Designing a minibinder against PtsN

The surface this binder covers is mostly helical, with neighboring strands and loops, and it mixes nonpolar side chains with charged ones. It belongs to PtsN, a putative PTS IIA-like nitrogen-regulatory protein from Methylocella silvestris.

Target sequence: MTPEQIIGRDGVLLIEKTADKHALLATLAHRLAERAGCDEPALLAAVLKREALGSTGIGDGVAIPHARLANVKNPVGVLAILSRPVDFQAIDDKPVDVAVLLALPETGAGAALEALSCLSRRLRQSGLRADLRRAVSSGAAYEILCADRKP

Starting binder, 81 residues: SSYLEAMVEEFIDALDERAKKSGKESEDVETSMESSVLELHRLASEDGDDEEIEERIVEKIDEVFEELLDDFDIPFPSARQ

Modelled complex:
Amino acid sequence: MTPEQIIGRDGVLLIEKTADKHALLATLAHRLAERAGCDEPALLAAVLKREALGSTGIGDGVAIPHARLANVKNPVGVLAILSRPVDFQAIDDKPVDVAVLLALPETGAGAALEALSCLSRRLRQSGLRADLRRAVSSGAAYEILCADRKP
Amino acid sequence: SSYLEAMVEEFIDALDERAKKSGKESEDVETSMESSVLELHRLASEDGDDEEIEERIVEKIDEVFEELLDDFDIPFPSARQ
Repeated sequence: MTPEQIIGRDGVLLIEKTADKHALLATLAHRLAERAGCDEPALLAAVLKREALGSTGIGDGVAIPHARLANVKNPVGVLAILSRPVDFQAIDDKPVDVAVLLALPETGAGAALEALSCLSRRLRQSGLRADLRRAVSSGAAYEILCADRKP
Repeated sequence: SSYLEAMVEEFIDALDERAKKSGKESEDVETSMESSVLELHRLASEDGDDEEIEERIVEKIDEVFEELLDDFDIPFPSARQ
């Protein structure tokens, strides 16, 4: 499983700012529901429920909000890069400017773990977040996400 | 370090194989496993003394094993390579 299999070309957003964490999650849920063909209110509700158990802000400006949802067969996500970071109650208390929202299958815990590991590893690769932050378009950001990650 | 990331990936693969075999996973267990994956990758990418970070990763892996006491032949990475 690769990050580009999860996110896809139409799954990248460049956002100037959002009002708060909830507004960010609502924006991502709208785009992901359109992309995945799933029920947007159900997706947002599931994500908010999961986030209430503990923030998915994993540090260094990164968050990976996620939830299991009915009728999702494979992990699918959207990537957002924000010009103005938003408070996400992240583990390191830094605001988030790179976020991936994941919709996950209700069954098959292994697929969920694989997707989260794949994205967390990719987003921690040296230089990637800086390159994403400089992208001039969603297409450019997608190509950066897909670029060769070797030294 | 690349060694620490490999160690975390080995554990996650073992956890994934267990999850595929078990029909007993609750929503709470699945959420805990997902949160543990995120925390382990965070630890593996921390700057600092690799030996100290490895000890914290091992402690976290042990915590996950204790929470998942139903089936416990998950391979434990024990040595640097």

All structures and binding effects described here come from computation, not measurement. Each candidate carries one mutation in the binder and is compared with the incumbent, the best design up to that point. The first incumbent is the starting binder, which the modelling cannot place reliably on the target.

1. Problem: Is the E30D candidate predicted to bind more tightly or more loosely than the incumbent? Solution: More loosely. The mutation shortens an acidic side chain in the binder's second helix by one carbon. Aspartate suits helices less well than glutamate, which may contribute, but neither design docks convincingly, so contacts offer no explanation. The starting binder stays.

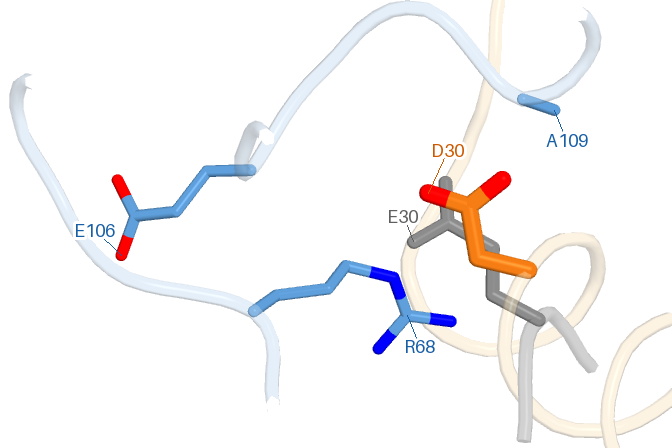
E30D is shown near target R68, E106 and A109, with the old side chain gray, the new one orange and target residues blue. Here and below, any dashes link polar atoms that lie close in one sampled model; some don't hold up in repeat predictions, and the text doesn't count them.

2. Problem: If we introduce R42M, should we expect the binder to improve? Solution: No, expect no meaningful change. Further along the second helix, a positive side chain gives way to a flexible, nonpolar one. The binder's position on the target remains uncertain, and the mutation is not kept.

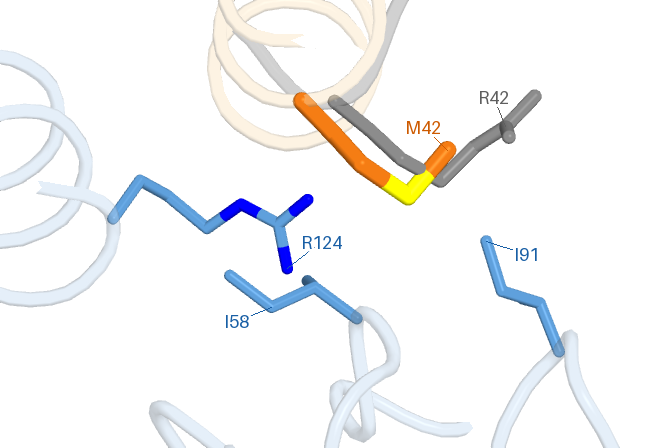
R42M is shown with target I58, I91 and R124.

3. Problem: Does D16I help or harm predicted binding? Solution: It helps greatly. With aspartate at this first-helix position, the binder has no reliable placement. With isoleucine it docks, and the new side chain rests against target G110, L113 and E114. A likely reason is that isoleucine covers nonpolar surface on the target helix, whereas aspartate would bring a negative charge up against that surface and the acidic E114. This candidate becomes the incumbent.

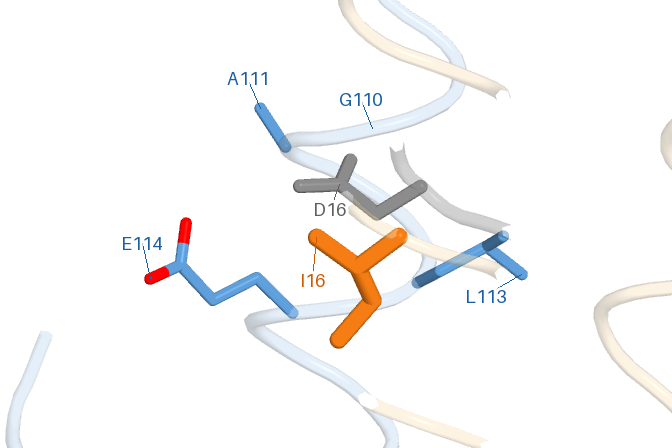
D16I is shown with target G110, A111, L113 and E114.

4. Problem: On this new incumbent, does R42M make predicted binding tighter or looser? Solution: Neither; it is about the same. The binder's arginine touches target I58, I91 and R124, and methionine retains I91 and R124. The arginine appears to contribute through its long carbon chain, which methionine can imitate, more than through its charge. R42 stays.

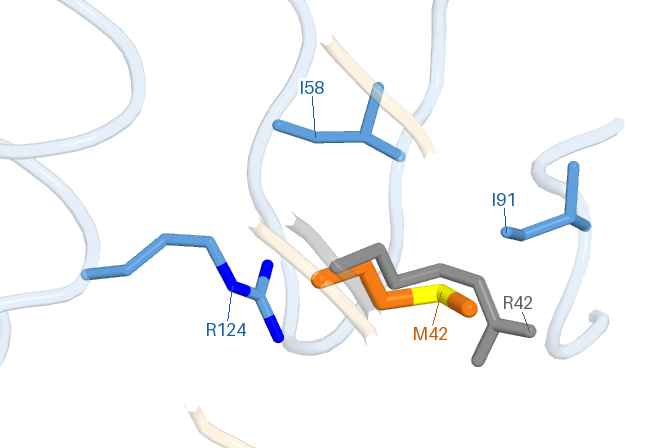
R42M is shown beside target I58, I91 and R124.

5. Problem: Should we expect an improvement from L15W? Solution: No, expect a steep decline. Both leucine and tryptophan at this first-helix position meet target L113, and in the candidate binder V37 reaches L113 too. The contacts alone do not explain the loss, though the large, rigid ring may fit poorly where the binder's helices gather around that target leucine. L15 stays.

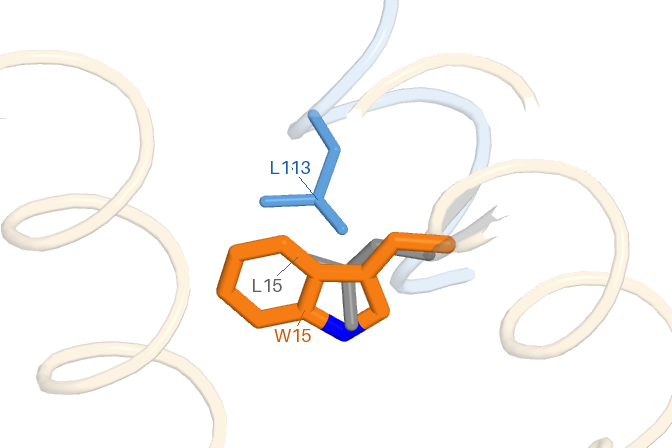
L15W is shown with target L113.

6. Problem: In the predictions, is S35N a help or a harm? Solution: Neither, really. Serine in the second helix forms a hydrogen bond with target R50, and asparagine does likewise. Elsewhere, binder E27 gains contact with target L53, while binder E30 stops leaning against target R68. Either neutral polar side chain seems able to serve R50, and the incumbent stands.

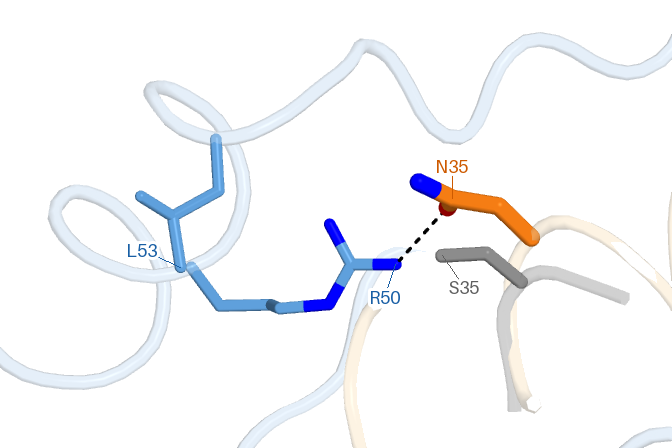
S35N is shown with target R50 and L53.

7. Problem: Compared with the incumbent, is the E30V candidate predicted to hold the target more tightly or more loosely? Solution: Much more tightly. The glutamate lies against target R68 and A109 and forms a salt bridge with R68. Valine gives up the bridge but still touches both, and R68 now forms hydrogen bonds with binder T31 and the backbone of binder E27. Some contacts go: binder I16 with target G110, binder T31 with target R50, and the hydrogen bond from binder E34 to target H66. A compact nonpolar group plausibly fits here better than an acid, while freeing R68 for other partners. The new incumbent carries D16I and E30V.

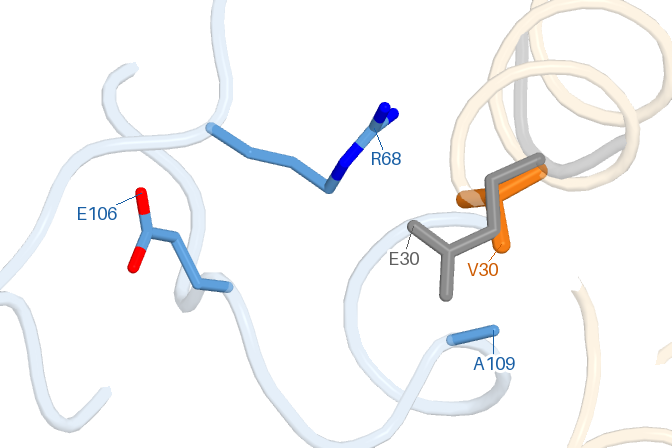
E30V is shown with target R68, E106 and A109.

8. Problem: If we make the L40I mutation, should the binder improve? Solution: No, a large decline is predicted. Neither side chain at this second-helix position keeps up contact with the target. The candidate even adds contacts, binder T31 with target R50 and binder V37 with target L113, so the explanation may lie within the binder. Isoleucine branches closer to the backbone and could disturb how the helices fit together. L40 stays.

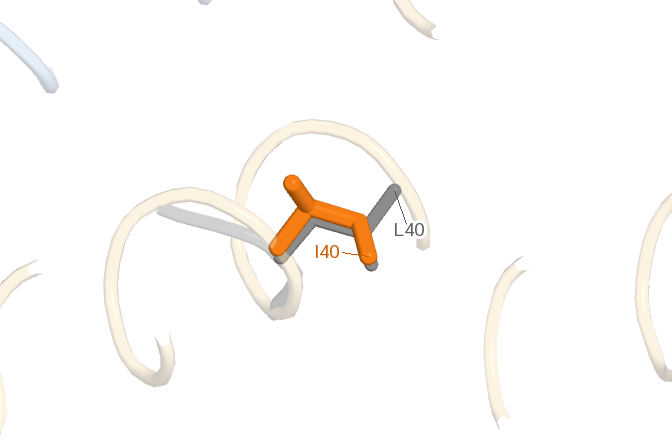
L40I is shown with no target residue close enough to draw.

9. Problem: Does K20R help or harm modelled binding? Solution: It does neither. Lysine in the first helix touches target G110 and forms a salt bridge with target E114. Arginine, also long and positive, does both jobs. Binder H41 gains a hydrogen bond to the backbone of target S117, with no evident benefit overall. K20 stays.

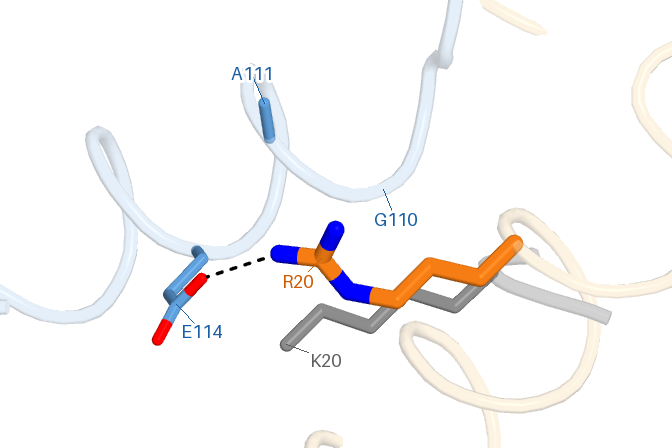
K20R is shown with target G110, A111 and E114.

10. Problem: Does L69M tighten or loosen predicted binding? Solution: Neither; the candidate is about level with the incumbent. This position is in the third helix, and neither residue makes lasting contact with the target. The binder seems to accept an exchange of similarly sized nonpolar side chains here, and the incumbent is unchanged.

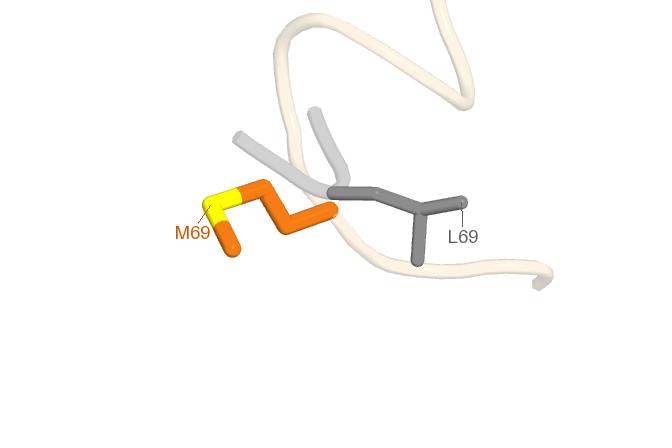
L69M is shown without target residues, none being near enough.

11. Problem: Would we expect I74L to improve the binder? Solution: No, expect about the same. This loop position does not steadily engage the target with either isomer. Elsewhere, binder E9 comes against target R121, and binder H41 forms a hydrogen bond to the backbone of target S117. These additions bring no clear predicted gain, so I74 stays.

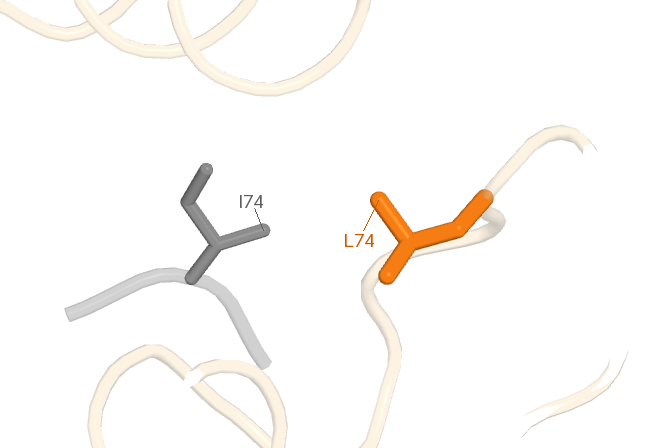
I74L is shown with the old binder laid onto the new pose and no target residue near enough to draw.

12. Problem: Is S35D predicted to help or to harm? Solution: It harms. The binder serine's hydrogen bond with target R50 becomes a salt bridge, which looks attractive on paper. However, a charged group pays more to shed its water than a neutral one, and the bridge may not repay that cost. This would fit the tolerance of asparagine, which is similar in size but uncharged. S35 stays.

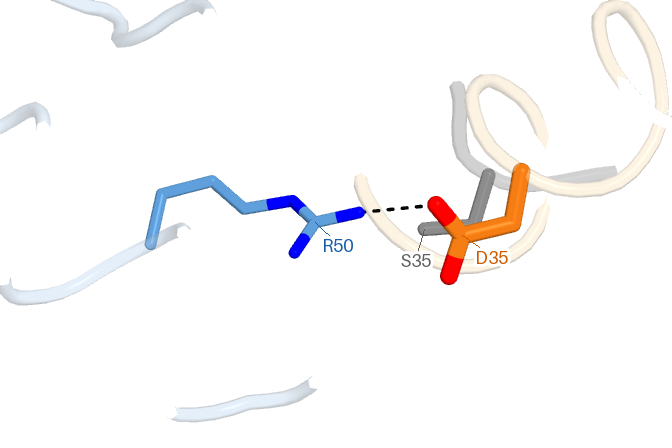
S35D is shown with target R50.

13. Problem: Is the A19W candidate expected to bind more tightly or more loosely than the incumbent? Solution: Far more loosely. Alanine in the binder's first helix sits against target A109; with tryptophan, the binder no longer has a dependable position on the target. Contact between alanines implies closely spaced backbones, probably leaving no room for a large ring. A19 stays.

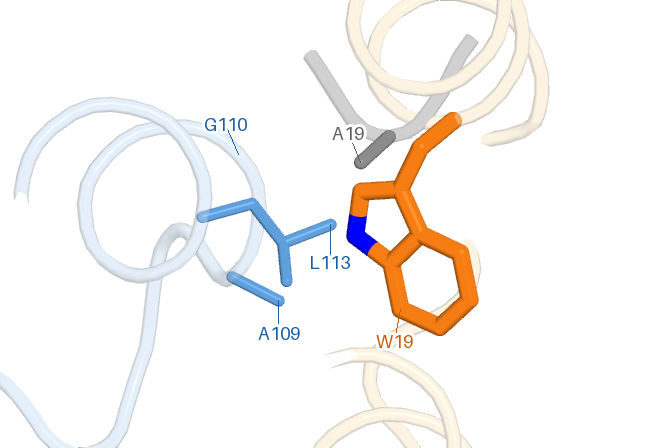
A19W is shown with target A109, G110 and L113.

14. Problem: If we introduce E34L, should we expect a better binder? Solution: No, expect little change. This second-helix glutamate forms a salt bridge with target R68 and lies against target L113 and L116. Leucine touches all of these and adds target L104 and A112, but the bridge disappears, as do the hydrogen bonds from binder E27 and T31 to R68. Wider nonpolar contact seems to balance the lost polar bonds. E34 stays.

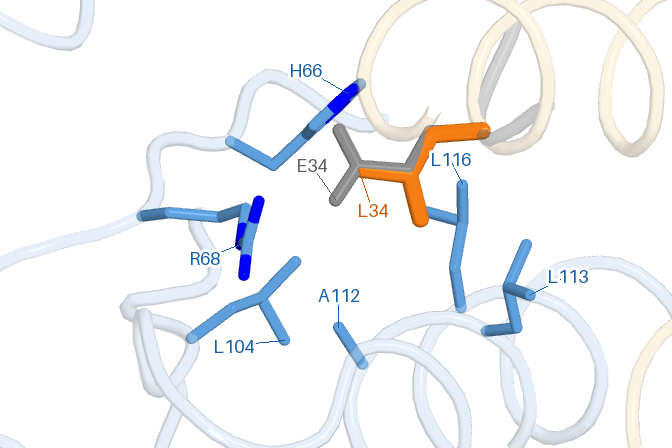
E34L is shown with target H66, R68, L104, A112, L113 and L116.

15. Problem: Does E34H help or harm the predicted binding? Solution: It harms it severely. Histidine keeps the contacts with target L113 and L116 and adds target H66, but loses the salt bridge to target R68. Binder E27 forms its own bridge with R68, yet its backbone hydrogen bond and that of binder T31's contact with R68 both vanish, and binder V30 leaves target A109. Histidine apparently supplies neither glutamate's charge pairing nor leucine's nonpolar fit. The incumbent stands.

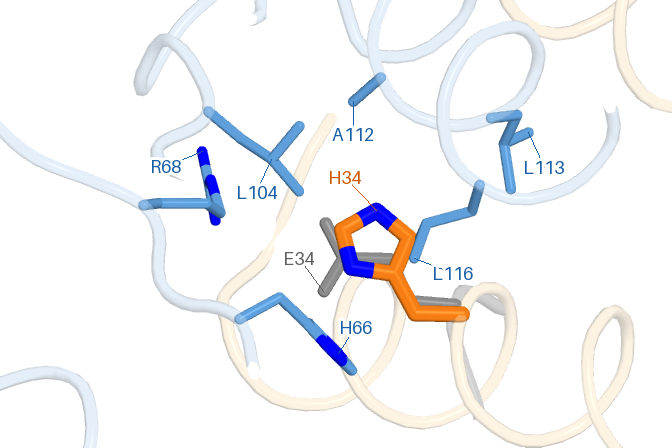
E34H is shown with target H66, R68, L104, A112, L113 and L116.

16. Problem: With R42E, is predicted binding tighter or looser? Solution: Looser. Arginine and glutamate both touch target I91, and the candidate gains a contact between binder H41 and target R124. No salt bridge forms with R124 despite the reversed charge. The contacts do not settle the cause, but a shorter, acidic side chain may suit the nonpolar I91 less well than arginine or methionine. R42 stays.

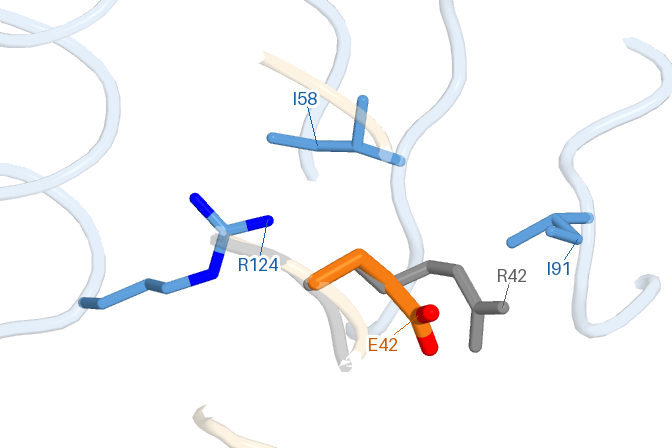
R42E is shown with target I58, I91 and R124.

17. Problem: Should we expect F76E to improve binding? Solution: No, expect no real difference. Replacing an aromatic ring with an acid is a drastic chemical change, but this residue lies in a loop near the binder's end, and neither version holds a contact with the target. That probably explains the tolerance. The mutation is not kept.

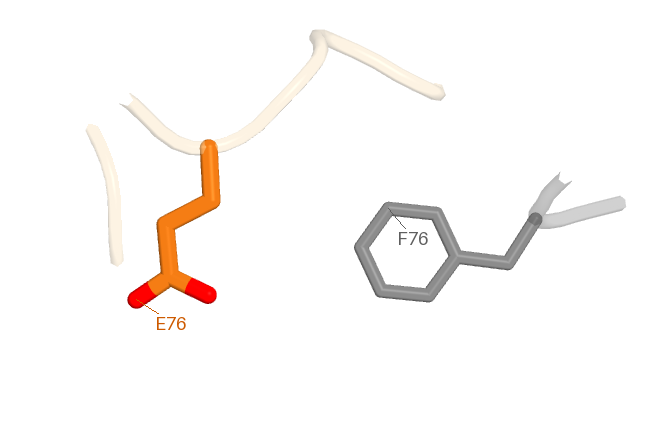
F76E is shown with the old binder superimposed on the new pose and no target residue close enough to draw.

18. Problem: In the modelling, does I16Y help or harm? Solution: It does great harm. The binder's isoleucine nestles against target L113 and E114, whereas the tyrosine candidate cannot be placed with confidence. Taken with the aspartate result, this suggests that the site needs a nonpolar side chain of moderate size, and that a long ring tipped with a hydroxyl does not fit. I16 stays.

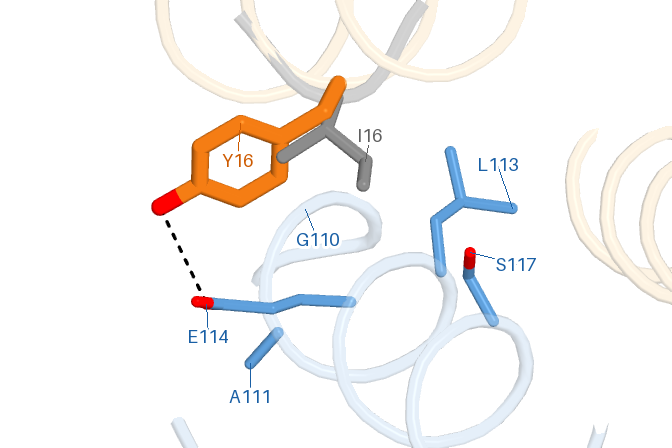
I16Y is shown with target G110, A111, L113, E114 and S117.

19. Problem: Is the K20Y candidate predicted to bind more tightly or more loosely than the incumbent? Solution: Neither; it binds about as well in the model. Tyrosine preserves the lysine's contact with target G110, adds target A111, and replaces the salt bridge to target E114 with a hydrogen bond. The position seems roomy, accepting different long side chains that can offer E114 a polar partner. K20 stays.

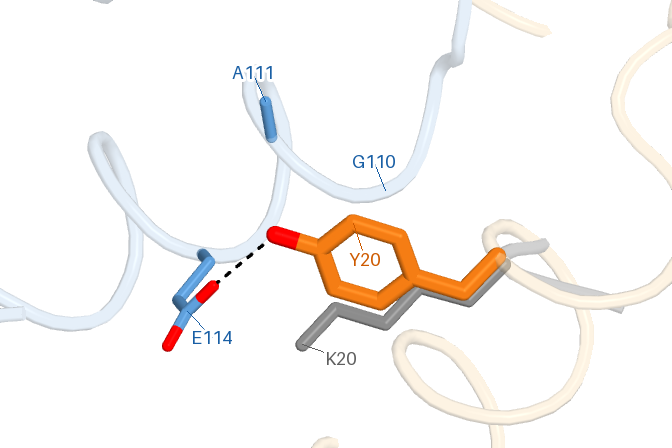
K20Y is shown with target G110, A111 and E114.

The best design overall carries D16I and E30V. It ranks far above the starting binder and has a confidently predicted interface.

Final sequence: SSYLEAMVEEFIDALIERAKKSGKESEDVVTSMESSVLELHRLASEDGDDEEIEERIVEKIDEVFEELLDDFDIPFPSARQ

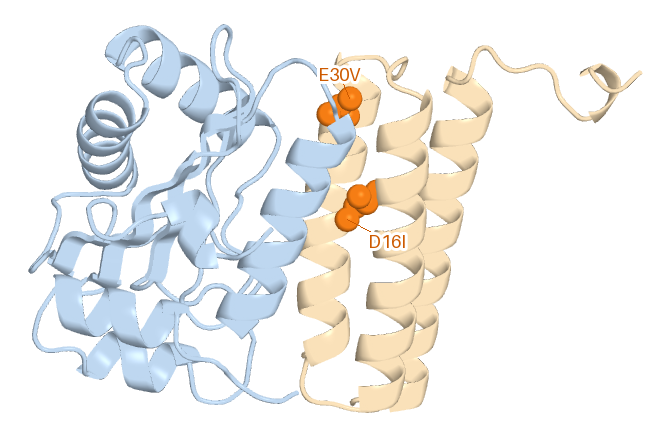
The final complex is shown with the target pale blue, the binder pale orange and the side chains that differ from the start as orange spheres.

So what does this target want from a binder? The predictions favor a close, nonpolar fit along the target helix around A109, L113 and L116, supplied by the binder's first two helices. Binder position 16 does best with isoleucine and position 30 with valine, while leucine at 15 and a small alanine at 19 are worth preserving. Binder M33, V37 and L38 extend this nonpolar surface, and binder H41 and S45 form hydrogen bonds with target S117 and R124, although none of these was varied.

Around that patch, the predictions allow more choice. Binder position 34 takes glutamate to pair with target R68, or leucine to fill the nonpolar site beside it. Position 35 favors a neutral hydrogen-bond partner for target R50, position 20 accepts lysine, arginine or tyrosine facing target E114, and position 42 accepts arginine or methionine against target I91.

The predictions argue against large aromatic rings at binder positions 15, 16 and 19, histidine at 34, and acids at 16, 30, 35 and 42, even where a salt bridge can form. They also favor keeping L40, which seems to matter without directly engaging the target.